An isoleucine on one of its helices is the most distinctive residue of this site on an HTH hxlR-type domain-containing protein from Bradyrhizobium. It belongs to a hydrophobic strip bordered by charged side chains, which an 86-residue helical minibinder is modelled to cover.

Target sequence: MKPVCLEPRSAAVLARMVAADRPVSAMEIGRDSGLYPNGTSQTWAELGLSLAGPLLEHRLAFKAGRRPIQFDITERGRIAIALFRIIATRQFETAQRKEVVSS

Starting binder: MEDFIEDLVEYFAEEIKRSKNPKQAERLFKLFIKVMAIALSTDDPEEILDKFEEVKGKSPEEILEIFGVDPEDFEELLKEFFELLQ

Predicted complex (target, then binder):
């Protein structure tokens, strides 16, 4: 999978895993996504499992524990989020240059 | 155009500086070394992830040889990286 094809929600989860610098639970992933601000521990855990699925499939994260289920970023995942952020920054800067020239 | 490699160097330096766990910082440094050897071998940043999988388990010296990276270019990059860690 190419880093530029990383879904924004997946990139957000990876970025939070990097920032946590420790395994994170499914509940933490779901809660911190902001997609369900009025959720419960159970609904956040279910959402977090769903958000983690693509990361596991592409080997960007792995299950680091069970009780509770926890995830941690892989080396592949650290490279992927680094590349995604650099590419996204360059795309943003290019768009701003075009806006300036257009006006 | 900005040098993509410079952005990678800055990214990893900041991640290592933020780490409060010395063992995690060492793992990040080892990852950085491999990623930089690969990045110097390509004009396409999106190839880095696939190339990393190809050389998983190889030493940095082996990676430089496999991809034909000039050791002097790699040494210059390391010098810049260590300056950022101050």
């Amino acid at each position: 999978m190419k880093p530029v094809c990383l879904e924004p929600r997946s990139a957000a989860v990876l970025a939070r895993m990097v920032a946590a610098d420790r395994p994170v639970s499914a509940m933490e992933i779901g809660r911190d996504s902001g997609l369900y601000p009025n959720g419960t521990s159970q609904t956040w855990a279910e959402l977090g499992l769903s958000l983690a699925g693509p990361l596991l499939e592409h080997r960007l994260a792995f299950k680091a524990g069970r009780r509770p289920i926890q995830f941690d970023i892989t080396e592949r995942g650290r490279i992927a989020i680094a590349l995604f952020r650099i590419i996204a920054t360059r795309q943003f800067e290019t768009a701003q240059r075009k806006e300036v020239v257009s006006s | 155009m900005e040098d993509f490699i410079e952005d990678l160097v800055e990214y990893f330096a900041e991640e290592i500086k933020r780490s409060k766990n010395p063992k995690q910082a060492e793992r990040l440094f080892k990852l950085f070394i491999k990623v930089m050897a690969i990045a110097l071998s390509t004009d396409d940043p999106e190839e880095i992830l696939d190339k990393f999988e190809e050389v998983k388990g190889k030493s940095p010296e082996e990676i430089l040889e496999i991809f034909g990276v000039d050791p002097e270019d790699f040494e210059e990059l390391l010098k810049e990286f260590f300056e950022l860690l101050q």

That isoleucine is the target's Ile79, surrounded by the binder's Leu31, Val35, Leu49 and Phe52. The strip continues through target Ala82, Leu83 and Ile86. All structures and binding effects here, however plausible, are computed predictions and have not been measured.

Each design makes replacements in the reference, meaning the best binder so far, beginning with the starting sequence.

## Design 1: position 31

Consider L31W. Relative to the reference, predicted affinity is greatly lowered. Leu31, in the binder's second helix, nestles against target Glu75, Arg78 and Ile79, whereas the tryptophan variant has no dependable docked structure. The broad, rigid ring is probably too big for a space that suits leucine.

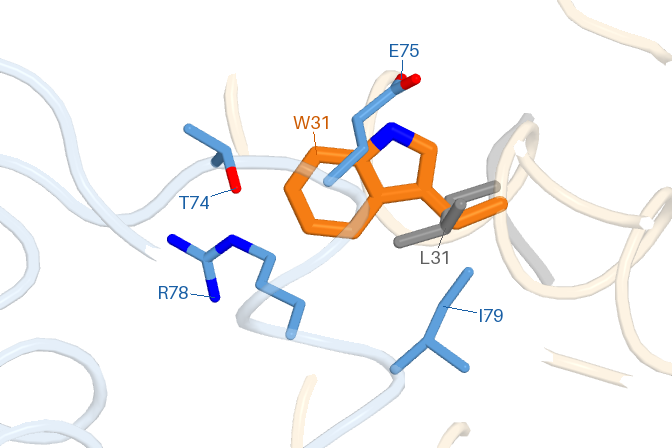
L31W overlaid by target Glu75, Arg78 and Ile79, with the old side chain gray, the new one orange and target residues blue. Throughout, dashed lines are the polar contacts of just the one model drawn; the text follows the consensus of the predictions, so the two can differ.

## Design 2: positions 4, 28 and 31

With F4D, L28I and L31F, the binder is predicted to hold the target far less tightly. In the reference, Phe4 covers target Leu83, Ile86 and Arg90, and Leu28 leans on target Arg78. The variant cannot be placed reliably. A charge facing the hydrophobic strip and a ring at position 31 are both plausible causes.

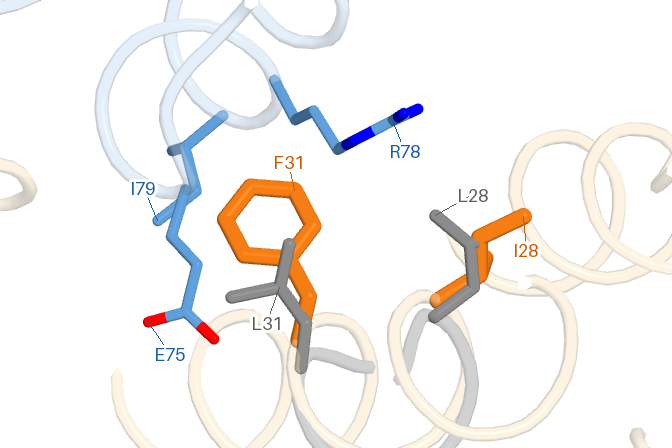
L31F and L28I overlaid by target Glu75, Arg78 and Ile79.

## Design 3: positions 4, 24 and 52

The likely effect of F4D, Q24N and F52S is much weaker computed binding. The binder gives up the Phe4 ring and also Phe52, which lies against target Glu75 and Ile79, while Gln24 only grazes the target. No clear binding position emerges, perhaps because small polar side chains cannot replace that hydrophobic cover.

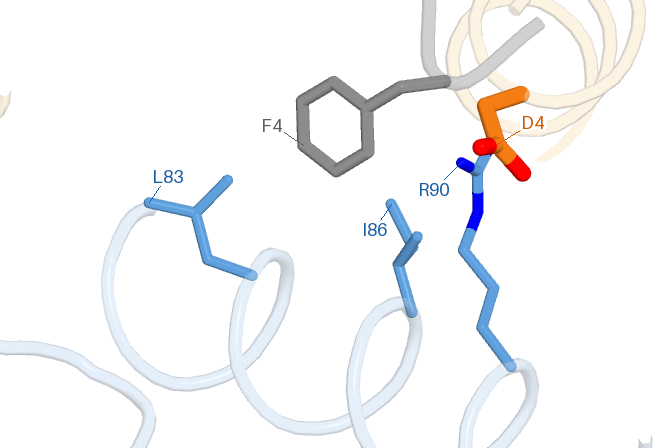
F4D overlaid by target Leu83, Ile86 and Arg90.

## Design 4: positions 4, 31 and 46

Introduce F4Q, L31Y and E46Y and you get a steep decline in predicted binding. Besides altering Phe4 and Leu31, this removes Glu46, which touches target Val4 and forms a salt bridge with target Lys2. The resulting complex is too uncertain to show which replacement matters.

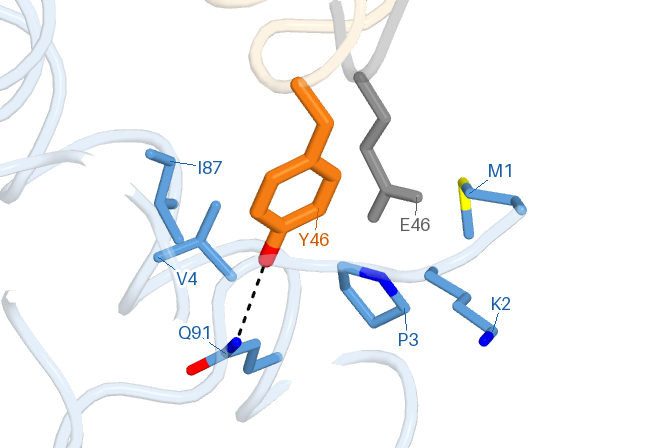
E46Y near target Lys2, Pro3, Val4 and Ile87.

## Design 5: positions 31, 46 and 49

Consider L31E, E46Y and L49M. Predicted affinity falls far below that of the reference, with no trustworthy docking. The binder's Leu49 normally rests on target Arg76 and Ile79, so Ile79's surroundings change on both sides. Glutamate at 31 would also put a charge near target Glu75, a possible source of repulsion.

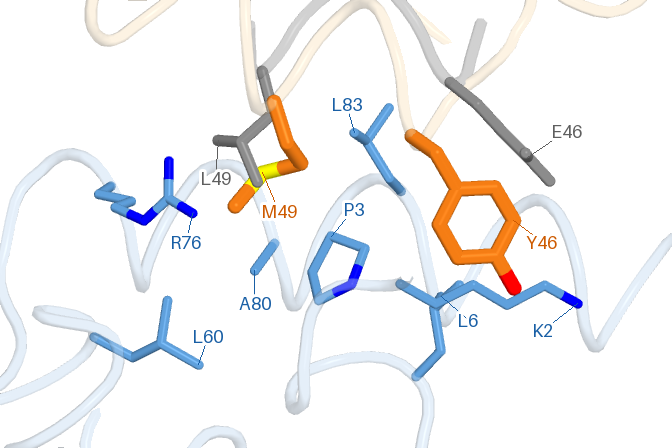
L49M and E46Y near target Lys2, Pro3, Arg76 and Leu83.

## Design 6: positions 7, 18 and 52

With D7N, R18M and F52L, the modelled binder grips far less tightly and has no well-defined placement. Asp7 touches target Ile86 and pairs with target Arg90, a salt bridge that neutral asparagine cannot make. Leucine may cover Ile79 less fully than Phe52 does, while the binder's Arg18 has little contact to lose.

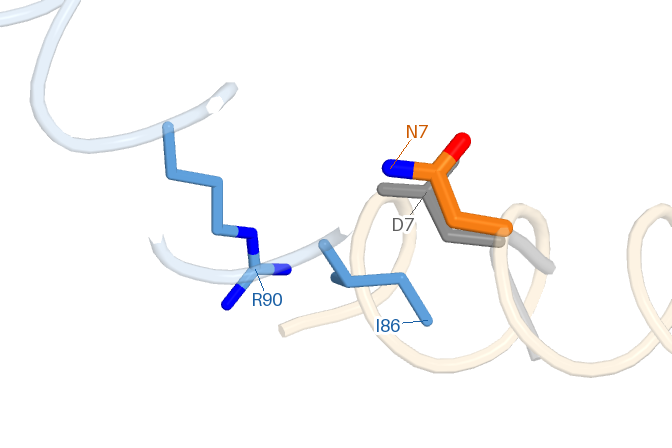
D7N near target Ile86 and Arg90.

## Design 7: positions 8, 46 and 53

The likely effect of L8A, E46D and E53L is weaker predicted binding. Ala8 only brushes target Ile86, where Leu8 fits snugly, and the shorter Asp46 loses hold of target Lys2 and Val4. Leu53 touches target Arg76 but gives up Glu53's salt bridges to Arg76 and Arg59. Contacts gained elsewhere apparently do not make up for this.

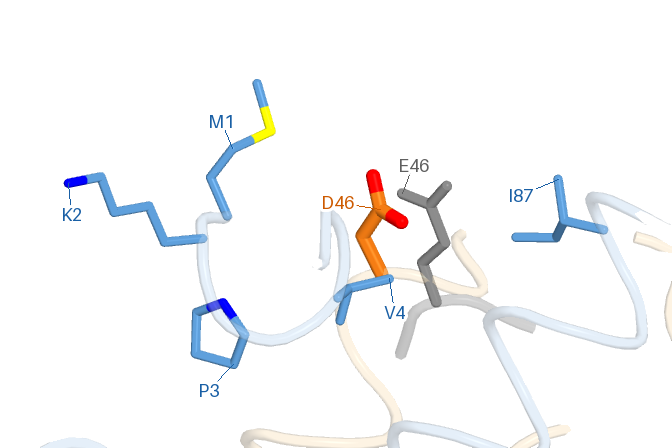
E46D near target Lys2, Pro3 and Val4.

## Design 8: position 24

Introduce Q24R and you get an improvement in predicted binding. Gln24, in the binder's second helix, only skims target Asp21 and Arg78. The longer, positive arginine forms salt bridges with target Asp21 and Asp72, hydrogen bonds to the Asp21 backbone and lies along Arg22. These gains seem to outweigh the like charge of nearby target Arg78. Q24R is carried forward into the new reference.

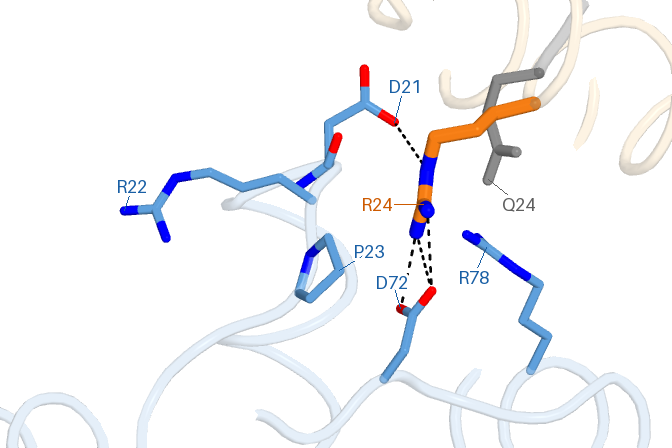
Q24R near target Asp21, Arg22, Asp72 and Arg78.

## Design 9: position 50

Consider D50E. Predicted affinity is neither appreciably raised nor lowered. Neither acid at this position in the binder's third helix keeps a lasting contact with the target, so the extra length has little to act on. The reference stays.

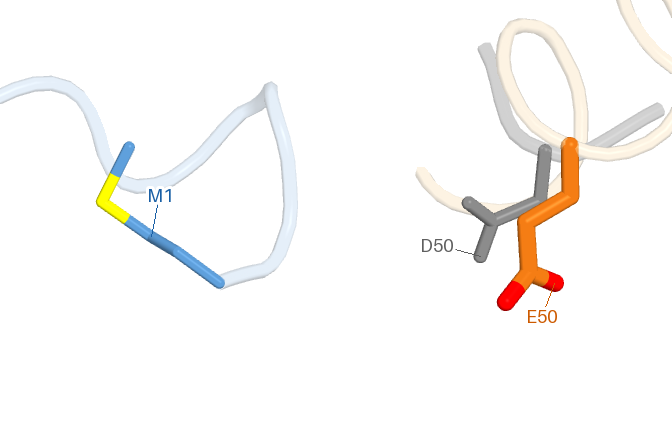
D50E with target Met1.

## Design 10: positions 3, 7 and 52

With D3N, D7Y and F52K, the binder is expected to bind much less tightly. It shifts on the target, and none of the new side chains finds a stable partner. Asp7's salt bridge to target Arg90 and Phe52's cover of target Ile79 vanish, as does Arg24's backbone hydrogen bond. Lysine seems ill suited to Ile79, though its effect is not isolated.

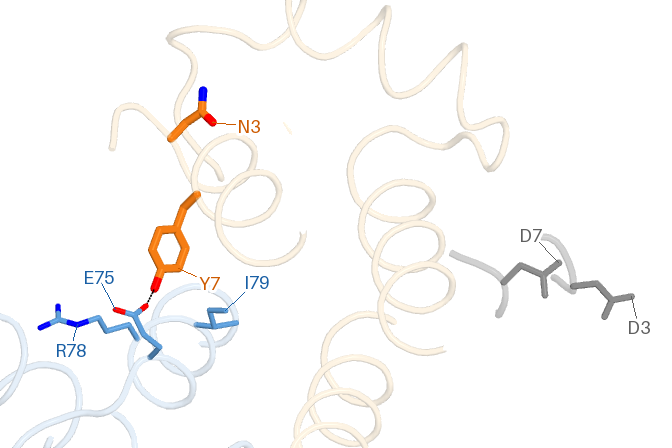
D7Y and D3N with target Glu75, Arg78 and Ile79, the old binder laid onto the new pose.

## Design 11: positions 45, 56 and 59

The likely effect of P45I, K56E and S59T is stronger predicted binding. Pro45, in the binder's third helix, hardly reaches target Leu83, but isoleucine settles against Leu83, Ile86 and Ile87. K56E removes a positive charge near target Arg59, and Thr59, like the serine before it, makes no persistent contact.

Meanwhile the binder's Phe4 withdraws from the strip and its Met1 meets target Arg90. Better hydrophobic packing and less repulsion may both contribute. All three replacements join Q24R in the new reference.

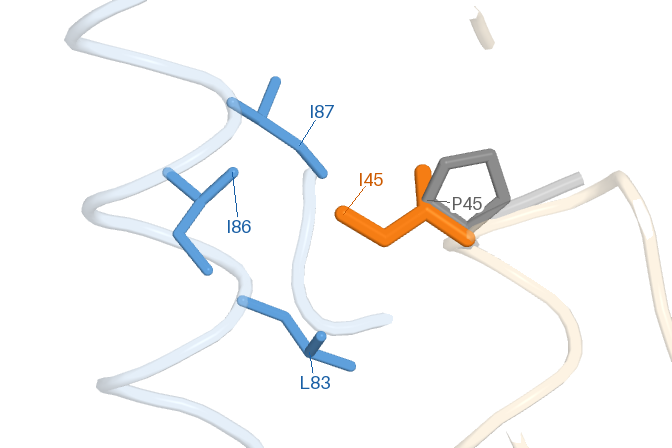
P45I near target Leu83, Ile86 and Ile87.

## Design 12: positions 46, 50 and 53

Introduce E46Y, D50E and E53D and you get essentially no shift in predicted binding. Tyr46 trades Glu46's contact with target Val4 for target Ile87, Glu50 stays unengaged, and Asp53 preserves the salt bridge to target Arg76. This looks like an even exchange, and the reference is kept.

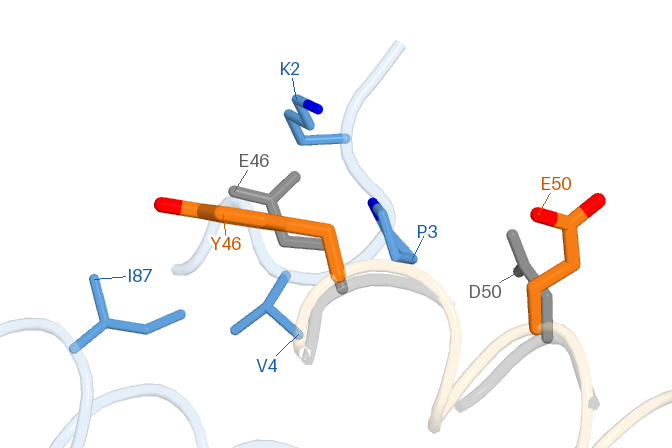
E46Y and D50E near target Pro3, Val4 and Ile87.

## Design 13: positions 15, 44 and 79

Consider E15V, D44N and K79E. Predicted affinity drops sharply. Glu15, in the binder's first helix, lightly touches target Val18 and Arg85, and valine sits more firmly on Val18. The other two positions have no lasting target contact before or after. Elsewhere, the binder's Met1, Arg24 and Ile45 lose some packing, for reasons the local contacts do not reveal.

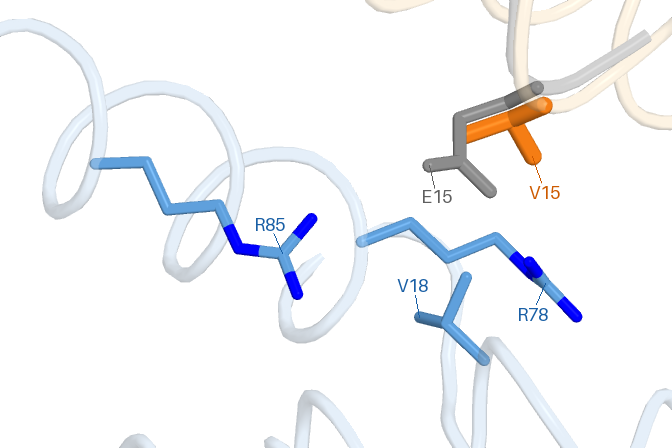
E15V near target Val18, Arg78 and Arg85.

## Design 14: positions 1, 45 and 52

With M1Y, I45T and F52W, the binder appears far less tightly bound in the prediction. Tyr1 loses Met1's contact with target Arg90, and the smaller, polar Thr45 only grazes target Leu83 and Ile87. Trp52 keeps Phe52's partners, target Glu75 and Ile79. The binder's Phe4 returns to the strip, but evidently not to enough effect.

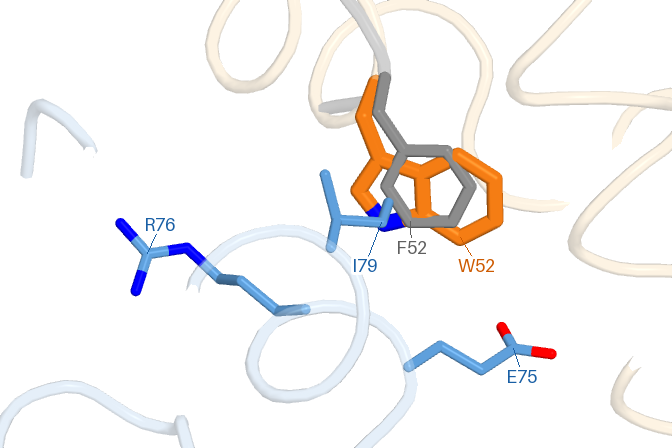
F52W near target Glu75, Arg76 and Ile79.

## Design 15: positions 34, 46 and 47

The likely effect of K34R, E46Y and E47Q is that computed binding gets neither stronger nor weaker. Arg34 reaches target Glu75 for a salt bridge that Lys34 lacks, Tyr46 moves from target Val4 to Pro3 and Ile87, and position 47 stays clear of the target. An exposed salt bridge may earn little because it competes with water. The reference stands.

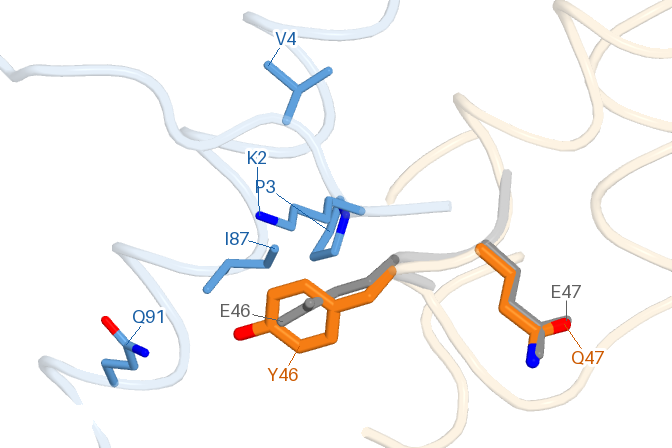
E46Y and E47Q near target Pro3, Val4 and Ile87.

## Design 16: positions 28, 47 and 48

Introduce L28I, E47Q and I48V and predicted binding stays about level. Ile28 still rests on target Arg78, Val48 still meets target Leu83, and Gln47 remains unengaged. These modest changes of shape preserve the same partners, which may be why they are tolerated. None is carried forward.

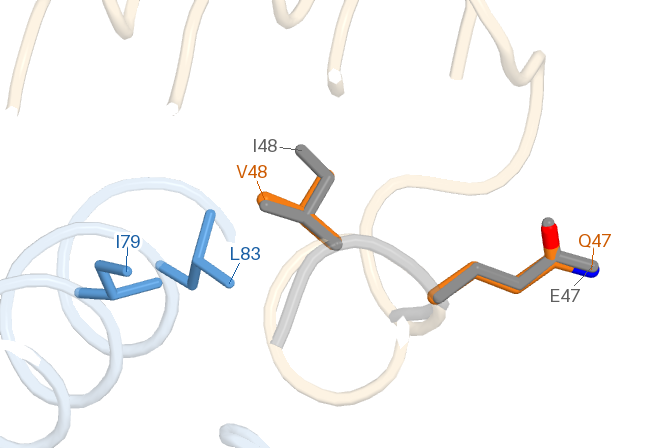
I48V and E47Q with target Ile79 and Leu83.

## Design 17: positions 4, 31 and 45

Consider F4Q, L31Y and I45L. Predicted affinity is lowered by a wide margin. Gln4 gains a closer contact with target Arg90, but Tyr31 keeps only Glu75 among Leu31's target partners, losing Arg78 and Ile79. Leu45 also lets go of target Ile86. The pattern fits a poor tolerance for rings at 31, although the blame may be shared.

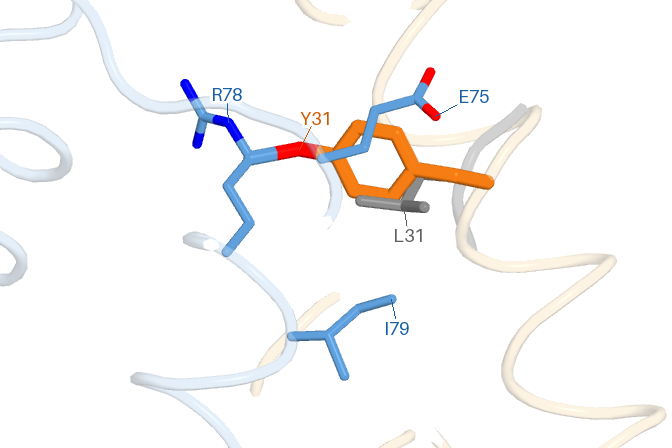
L31Y near target Glu75, Arg78 and Ile79.

## Design 18: position 53

With E53D alone, the modelled binder holds the target about as tightly. The shorter aspartate lies against target Arg76 and retains the salt bridge, suggesting that either acid can serve here. The reference keeps Glu53.

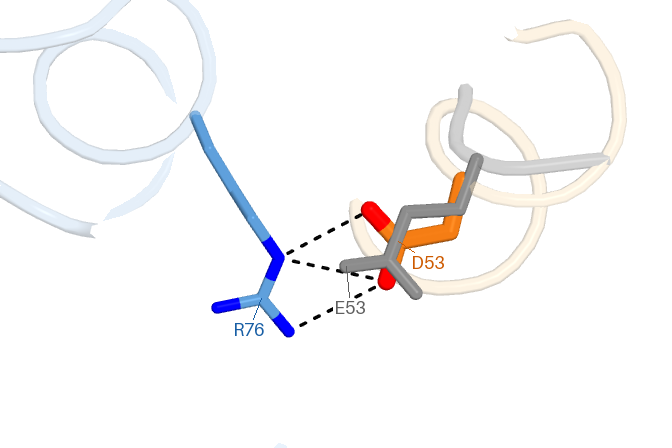
E53D near target Arg76.

## Design 19: position 15

The likely effect of E15V alone is far weaker predicted binding, with no reliable docked arrangement. It is therefore enough to produce a loss like that of design 13. Glu15's faint contacts with target Val18 and Arg85 do not explain this. Valine's low helix propensity, or the loss of a negative charge near Arg85, might contribute.

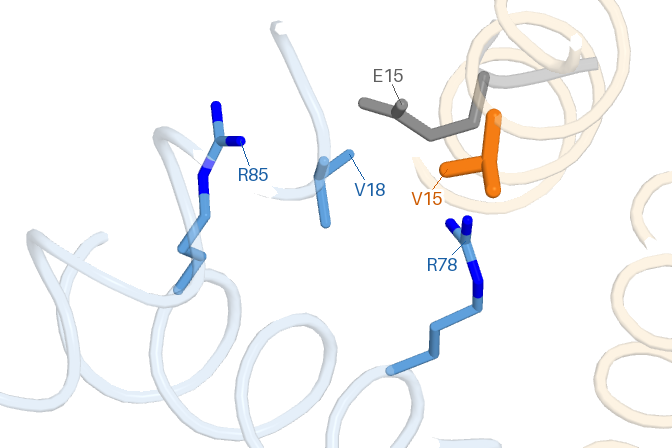
E15V overlaid by target Val18, Arg78 and Arg85.

## What this target wants

The best binder overall is design 11, carrying Q24R, P45I, K56E and S59T. Its predicted binding is far better than that of the start, and its interface is modelled with confidence.

Final binder: MEDFIEDLVEYFAEEIKRSKNPKRAERLFKLFIKVMAIALSTDDIEEILDKFEEVEGKTPEEILEIFGVDPEDFEELLKEFFELLQ

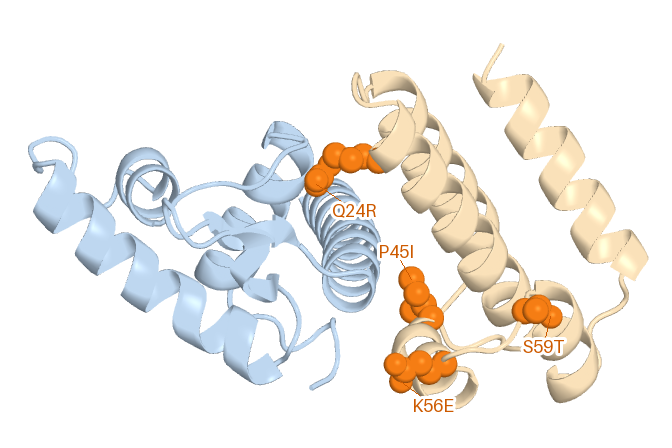
The final complex, with the target pale blue, the binder pale orange and side chains that differ from the start as orange spheres.

The predictions favor close-fitting hydrophobic cover along the target's strip. The binder's Leu31, Val35, Leu49 and Phe52 surround target Ile79, while its Leu8, Tyr11, Ile45 and Ile48 cover the stretch from Ala82 to Ile87. Leucine at 31 has the clearest support. Isoleucine at 45 and phenylalanine at 52 also look preferable, though they are only ever changed alongside other positions.

Around the strip, the predictions favor complementary charges: arginine at binder position 24 for target Asp21 and Asp72, aspartate at 7 for target Arg90, and either acid at 53 for target Arg76. Binder positions 46, 47 and 50 appear more forgiving.

They argue against tryptophan at 31 and valine at 15 and, less directly, against other rings or a charge at 31, small or polar side chains on the strip, and loss of the acid at 7.